Target, ribonuclease III from Planctomycetota (possibly a single domain of it): MDAKWLLQVVARRAFGDTPRYFVLDELGPDHCKCFKAAAQLGDKRFPAAWGTSKADVEQKAAKNALAHIYGDPIPYPAE

Starting binder, a 120-residue nanobody: QVQLQESGGGLVQAGGSLRLSCAASGSGFGINIMGWYRQAPGKQRELLASIVGKLITNYADSVKDRFTISRDNAKNTVYLQINSLKPEDTAVYYCNSFVLSPDQGEEDYWGQGTQVTVSS

The predicted pose of the binder on its target:
């Protein structure tokens, strides 16, 4: 299951919008970087996640957004 | 399959309030988004409010100060509180359930509608 795809469907249907992903922080040396990112819909920014690539962190951020939307525990807490 | 029944419409004076209800029955799997729409004669159906999961609501700009969507999961019912009603709010109000499932894809279910008429 592709979390970014599911979040895009939810965003389109509920908000008429497309989710955007923002890198909020980076950590580590260039060959071993971690990225902190969050998904955002309109003015609502969802809980951020850490990941080992931009692609990885965006999937984790989408999973956090879906969990937040449905009131489930955040699977990838950043704080 | 999901069946939806709206209620709570009627005739009300300008400045008044109504609480619309949408009772859902049947089964749907996957992501479920509930929404309220309205359609006045000769106009396109417009989205007024939606609720996704437990926490996330969205409102059309034209109604966001006056309308409130809420959900009672125990009763499987979605409500629309419509306050400070104006004659231009006169329309048939429809409940919608959008379901995204792995097997069926994207499906929309609609109720029959409830008439709201606002007199000046």
């Amino acid at each position: 299951m592709d979390a970014k795809w599911l979040l895009q469907v939810v965003a389109r249907r509920a908000f008429g919008d497309t989710p955007r992903y923002f890198v909020l922080d980076e950590l580590g040396p260039d060959h071993c970087k971690c990225f902190k990112a969050a998904a955002q819909l309109g003015d609502k920014r969802f809980p951020a996640a850490w990941g080992t690539s931009k692609a990885d962190v965006e999937q984790k951020a989408a999973k956090n957004a879906l969990a937040h939307i449905y009131g489930d525990p955040i699977p990838y807490p950043a704080e | 399959q999901v069946q939806l029944q709206e209620s709570g419409g009627g005739l009300v004076q300008a400045g008044g309030s109504l609480r619309l209800s949408c009772a859902a029955s049947g089964s749907g799997f996957g992501i479920n988004i509930m929404g309220w729409y309205r359609q006045a004669p000769g106009k396109q159906r417009e989205l007024l409010a939606s609720i996704v999961g437990k926490l996330i609501t969205n409102y059309a700009d034209s109604v966001k100060d006056r309308f409130t969507i809420s959900r009672d999961n125990a009763k499987n019912t979605v409500y629309l509180q419509i306050n400070s009603l104006k004659p231009e709010d006169t329309a048939v109000y429809y409940c919608n359930s959008f379901v995204l499932s792995p097997d069926q894809g994207e499906e929309d279910y609609w109720g029959q509608g409830t008439q709201v008429t606002v007199s000046s």

The site is a largely hydrophobic surface. The target's helices supply W5, L6, V9, V10, A14, F15, L66, I69 and Y70, along with the charged R13, and its loops add M1, K44 and F46. Every structure and outcome here is a computed prediction, and nothing has been measured.

Numbering runs sequentially along each chain, not by an antibody scheme. Swaps are always in the nanobody, mostly in its binding loops, CDR1 to CDR3. Each step is compared with the reference, the best design so far, which is initially the starting binder.

## Step 1: F98Q

F98 is in CDR3, with no contacts to assign because the starting binder cannot be placed reliably on the target. The predicted effect is negative. The variant has no dependable placement either, so contacts offer no explanation.

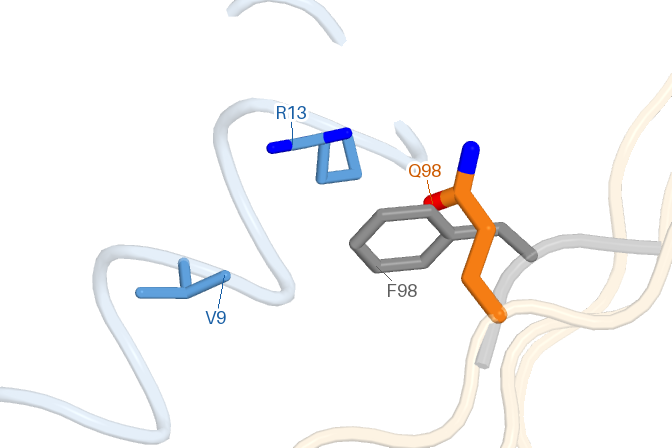
F98Q near target V9 and R13, with the old side chain gray, the new one orange and target residues blue. The close-ups each come from a single predicted structure, whose polar contacts are dashed; the text counts only contacts that most of the models share.

## Step 2: S50T, G105R

S50 lies in CDR2 and G105 in CDR3, neither with known partners yet. Together the swaps have a positive predicted effect and enter the reference.

A defined complex now appears. T50 rests against target A14 and hydrogen-bonds to its backbone, while R105 finds no lasting partner. Threonine keeps serine's hydroxyl and adds a methyl, which plausibly suits a small hydrophobic neighbor, though neither swap is tested alone.

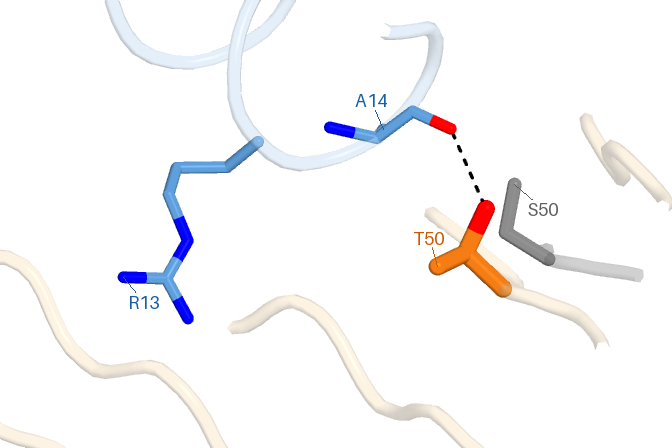
S50T beside target R13 and A14.

## Step 3: V52H, L100F, E106K

V52 in CDR2 lies against target I69 and Y70. In CDR3, L100 covers target W5, L6 and V9, and E106 forms a salt bridge with target R12. The predicted effect is strongly negative, and the nanobody loses its defined position. Rings may crowd the hydrophobic contacts, and lysine would put a positive charge near an arginine.

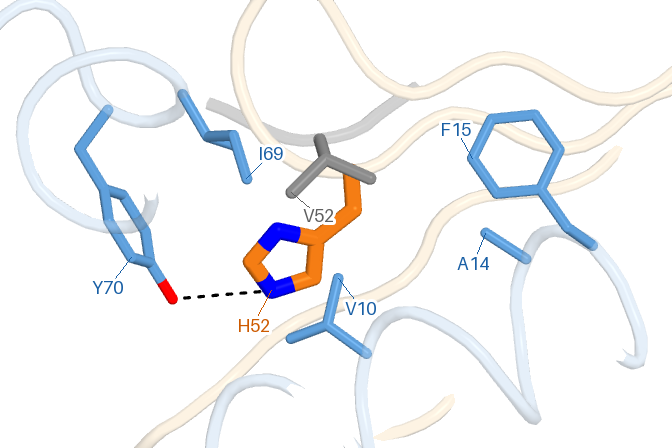
V52H among target V10, A14, F15, I69 and Y70.

## Step 4: N32F, V52M

N32 in CDR1 only grazes target Y70, while V52 meets I69 and Y70. This pair gives a negative predicted effect, with no reliable complex. Both replacements are larger and hydrophobic, so space may matter more here than added nonpolar surface.

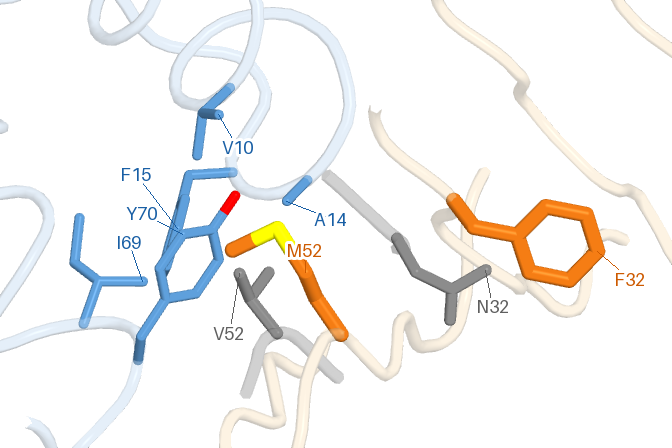
V52M and N32F near target F15, I69 and Y70.

## Step 5: I33V

I33 in CDR1 sits against target V10 and A14. The predicted effect is about neutral, and the reference stays. V33 contacts target R13 and A14, and the backbone of binder N32 gains a hydrogen bond to target Y70. Valine keeps isoleucine's branched, nonpolar shape, which probably explains the tolerance.

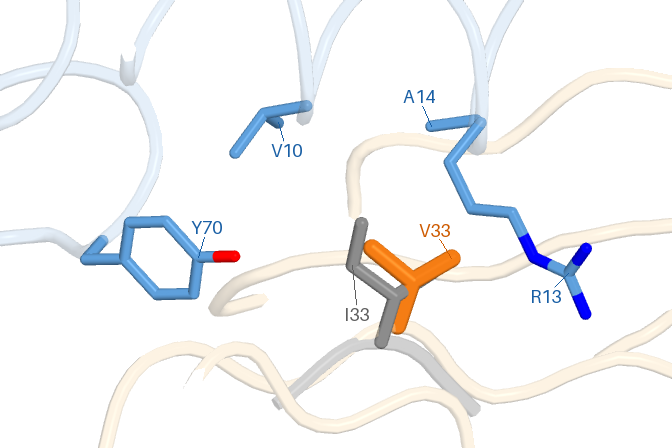
I33V with target V10, R13, A14 and Y70.

## Step 6: G53F, K54Q, D108E

G53 and K54 in CDR2 brush target I69 and Y70, and D108 in CDR3 makes a salt bridge with target R13. A large negative effect is predicted, and the placement becomes uncertain. Phenylalanine may not fit where glycine had no side chain, and glutamate keeps the charge but changes its reach.

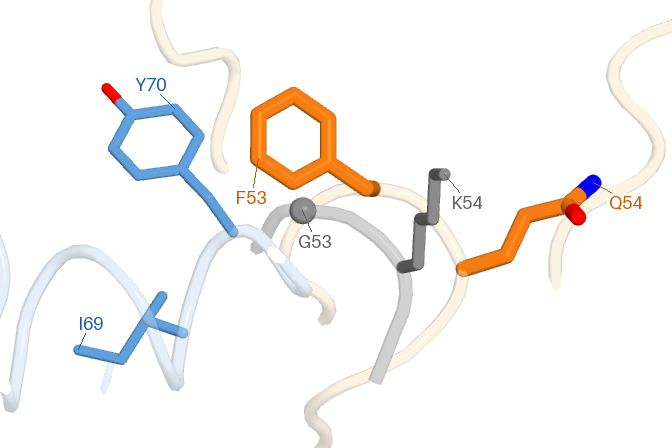
G53F and K54Q next to target I69 and Y70.

## Step 7: I31Y, V52F, Q104W

I31 in CDR1 contacts target L6 and Y70, V52 meets I69 and Y70, and Q104 in CDR3 leans on target W5. The predicted effect is sharply negative. No trustworthy arrangement remains, perhaps because the aromatic rings are too bulky to sit against the helices.

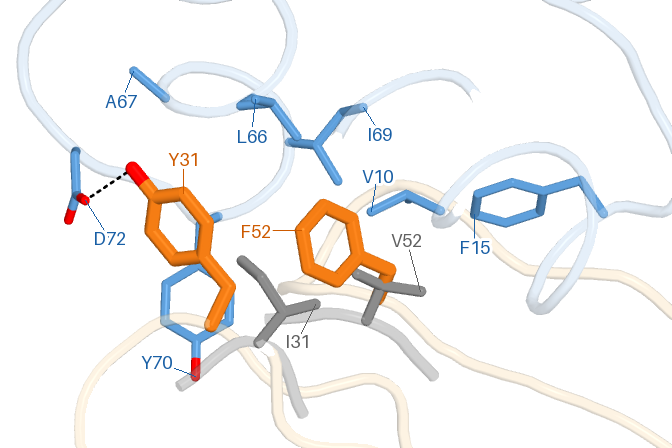
V52F and I31Y around target V10, F15, L66, I69 and Y70.

## Step 8: S101N, P102I, D108E

S101 and P102 in CDR3 lightly touch target M1, and D108 pairs with R13. The prediction is for a negative effect, without a settled complex. Removing proline could loosen the loop. D108E has now appeared in two unfavorable sets, but never alone.

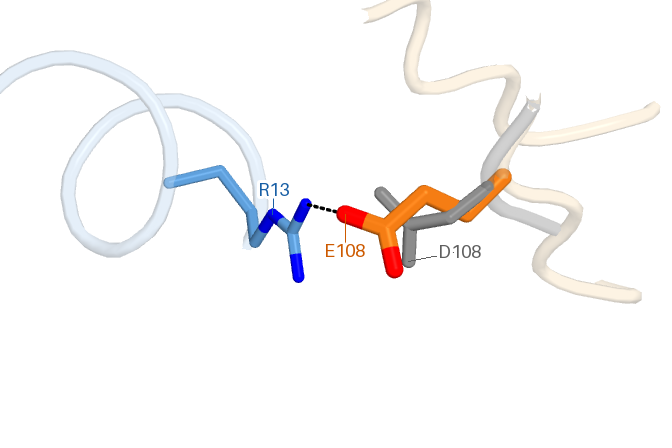
D108E facing target R13.

## Step 9: I31V, L100Q, E106Q

I31 lies on target L6 and Y70, L100 covers W5, L6 and V9, and E106 pairs with R12. Here the predicted effect is negative, and the binder's position is unresolved. A shorter residue at 31 and a polar one at 100 probably cover the hydrophobic patch less well, while glutamine at 106 cannot form a salt bridge.

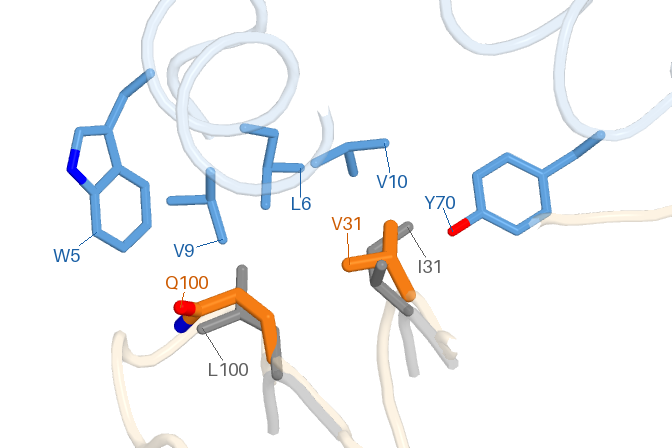
L100Q and I31V by target W5, L6, V9, V10 and Y70.

## Step 10: L55D

L55 in CDR2 has no persistent contact with the target. The swap's predicted effect is positive, and it joins the reference.

D55 has no steady partner either. However, neighboring K54 gains a backbone-to-backbone hydrogen bond with target I69, while binder I33 loses touch with target V10. Aspartate may suit an exposed position better than leucine and let the loop settle, an indirect benefit.

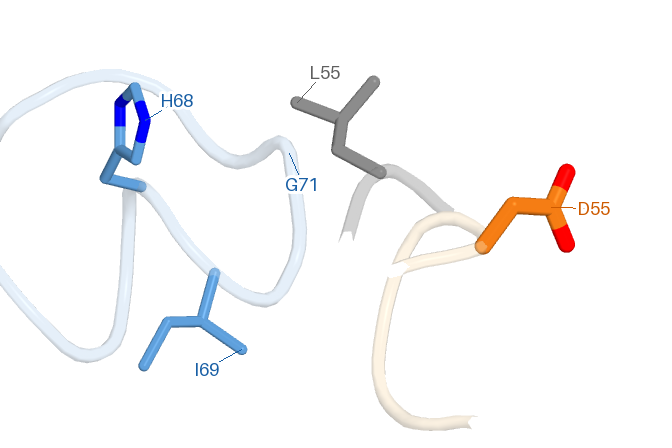
L55D near target H68, I69 and G71.

## Step 11: G28I, E106I, D108N

G28 in CDR1 makes no regular target contact, while E106 and D108 form salt bridges with target R12 and R13. The predicted effect is negative by a wide margin.

I28 and I106 find no stable partners, and N108 hydrogen-bonds to R13. Elsewhere, binder N32 and N58 gain hydrogen bonds to target Y70 and the F15 backbone, and I33 regains V10. The lost salt bridges may cost something in this setting, or isoleucine may strain CDR1. The contacts cannot separate these possibilities.

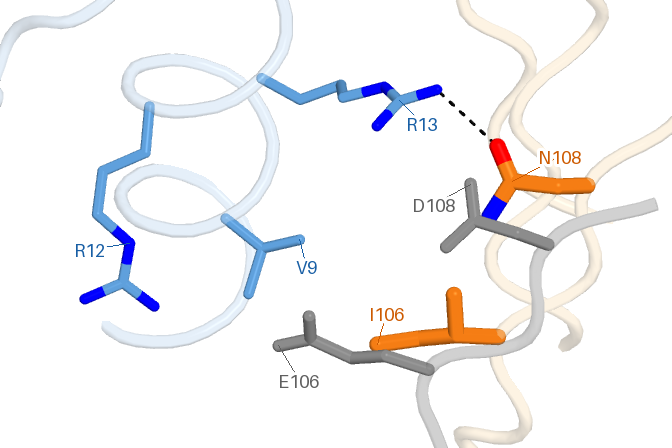
E106I and D108N opposite target V9, R12 and R13.

## Step 12: I31L, F98D, P102N

I31 contacts target L6, V10 and Y70, F98 lies against V9 and R13, and P102 skims M1. These swaps carry a large negative predicted effect.

L31 trades V10 for L66, and N102 rests on M1. D98 forms a salt bridge with R13 but gives up V9. The binder also shifts, gaining some contacts while losing those of I33 with target A14, V52 with F15, and K54 with the I69 backbone. A new charge pair apparently cannot make up for the disturbed hydrophobic fit.

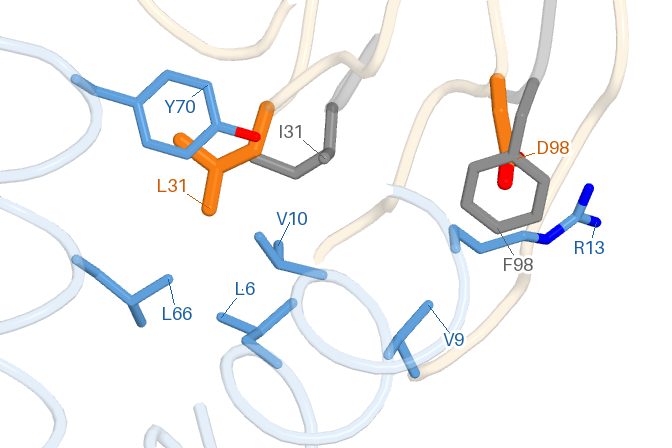
I31L and F98D with target L6, V9, V10, R13, L66 and Y70.

## Step 13: I33S, F98L

I33 sits on target R13 and A14, and F98 on V9 and R13. The predicted effect is heavily negative, leaving no credible placement. Both swaps remove nonpolar bulk around R13, so its long side chain may be left poorly covered.

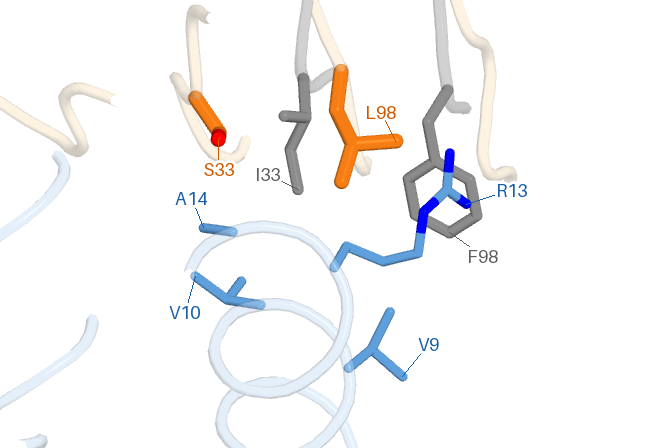
F98L and I33S beside target V9, V10, R13 and A14.

## Step 14: I33V, V99I, Q104G

I33 touches target R13 and A14, V99 in CDR3 has no steady partner, and Q104 leans on W5. The combination has a positive predicted effect and becomes the reference.

V33 keeps A14, I99 still lacks a partner, and G104 just grazes M1, W5 and L6. Binder I31 leaves target L6 and gains L66 and I69, and I56 reaches target F46, while V52 loses A14 and F15. The nanobody seems to reseat itself. I33V alone was neutral on an earlier reference, so the gain may come from CDR3 or from the combination.

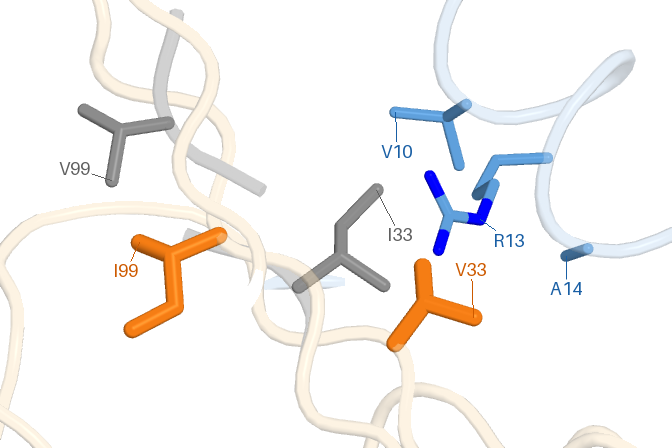
I33V and V99I near target V10, R13 and A14.

## Step 15: V33D, L100M, G104N

V33 rests on target A14, L100 covers L6 and V9, and G104 skims M1, W5 and L6. The effect is predicted to be strongly negative, and the complex is no longer well defined. Aspartate puts a charge at a nonpolar contact, methionine lacks leucine's branched shape, and asparagine may restrict the loop. Any of these could contribute.

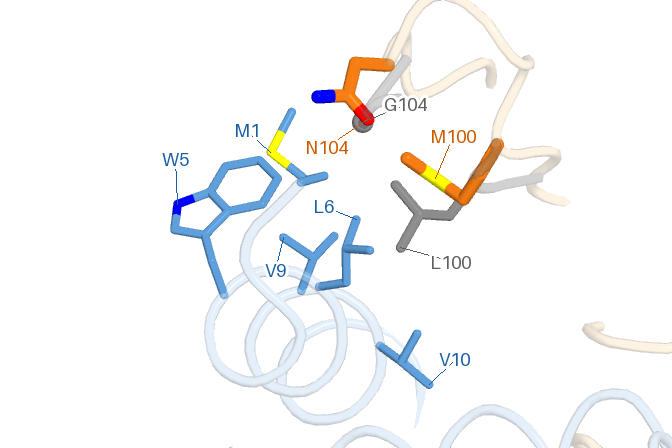
L100M and G104N overlaid on the reference pose, with target M1, W5, L6, V9 and V10.

## Step 16: V33L, V52Q, G53P

V33 contacts target A14, while V52 and G53 only brush I69. Their replacement has a large negative predicted effect, with no dependable placement. Leucine branches farther from the backbone than valine or isoleucine and may fit poorly at 33. Glutamine adds length and polarity at 52, and proline could distort CDR2.

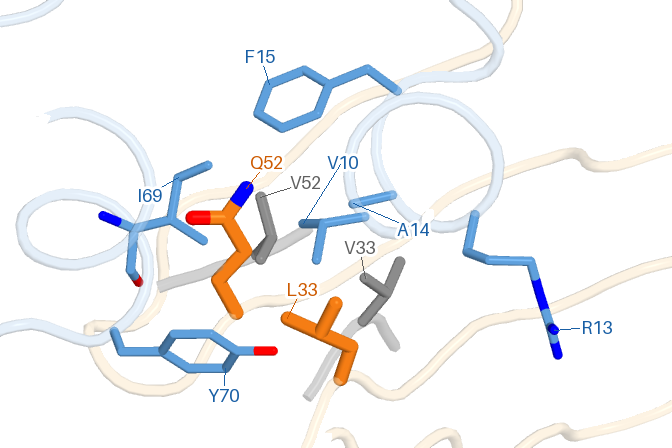
V33L and V52Q among target V10, R13, A14, F15, I69 and Y70.

## Step 17: I31R, G104H

I31 nestles among target V10, L66, I69 and Y70, and G104 lightly touches M1, W5 and L6. The predicted effect is deeply negative.

R31 keeps Y70 and forms a salt bridge with target D72, but abandons the rest of the cluster. H104 lies on M1 and L6, binder E106 gains target V9, and N58 loses its hydrogen bond to the A14 backbone. As in step 12, a salt bridge appears to be poor payment for hydrophobic contact.

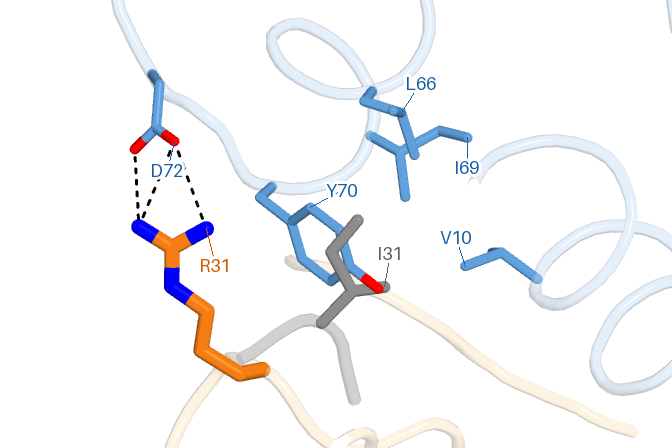
I31R with target V10, L66, I69, Y70 and D72.

## Step 18: F29S, E106I, D108N

F29 in CDR1 grazes target Y70. E106 now only brushes W5 and V9, while D108 still pairs with R13. The predicted effect is positive, and all three swaps are kept.

S29 makes no lasting contact, I106 skims V9, and N108 only just reaches R13. Framework residue Y37 of the binder gains a hydrogen bond to R13, which may offset the lost salt bridge. The same CDR3 swaps were unfavorable in step 11, but there they came with G28I, and E106 still had a salt bridge to lose. Their value seems to depend on context.

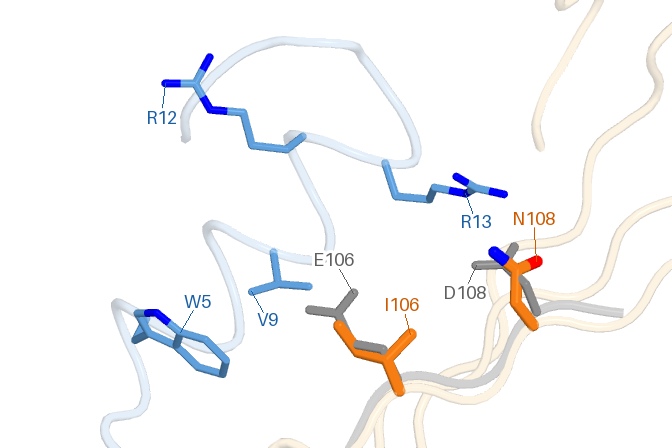
E106I and D108N near target W5, V9, R12 and R13.

## What the target wants

The best design overall comes from step 18 and is predicted to be far better than the start, with a confidently modelled interface. It carries F29S, I33V, S50T, L55D, V99I, Q104G, G105R, E106I and D108N.

Final sequence: QVQLQESGGGLVQAGGSLRLSCAASGSGSGINVMGWYRQAPGKQRELLATIVGKDITNYADSVKDRFTISRDNAKNTVYLQINSLKPEDTAVYYCNSFILSPDGRIENYWGQGTQVTVSS

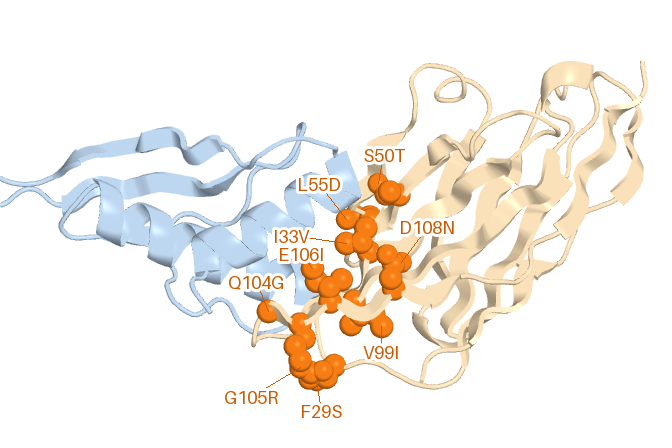
The final complex, with the target pale blue, the binder pale orange and side chains that differ from the start as orange spheres.

The predictions favor closely fitted hydrophobic side chains across the target's helices. Binder I31 sits among target V10, L66, I69 and Y70, and L100 covers L6 and V9. The aromatic F98 spans V9 and R13, and I56 meets F15, K44 and F46. Position 33 suits valine or isoleucine against R13 and A14. Most swaps came in groups, so these individual preferences are inferences.

Neutral polar groups complete the modelled interface. Binder T50 and N58 hydrogen-bond to the backbone of target A14, while also resting on A14 and F15 respectively. Binder Y37 and N96 hydrogen-bond to target R13, so acids at 106 and 108 are not essential. Aspartate is favored over leucine at 55, outside the direct contacts.

The predictions argue against larger residues at 52 and 53, polar or charged replacements at 31, 33, 98 and 100, and trading hydrophobic contact for a salt bridge. Even conservative changes at 31, 98 and 100 appear only in unfavorable designs, so the original side chains are the favored choice there.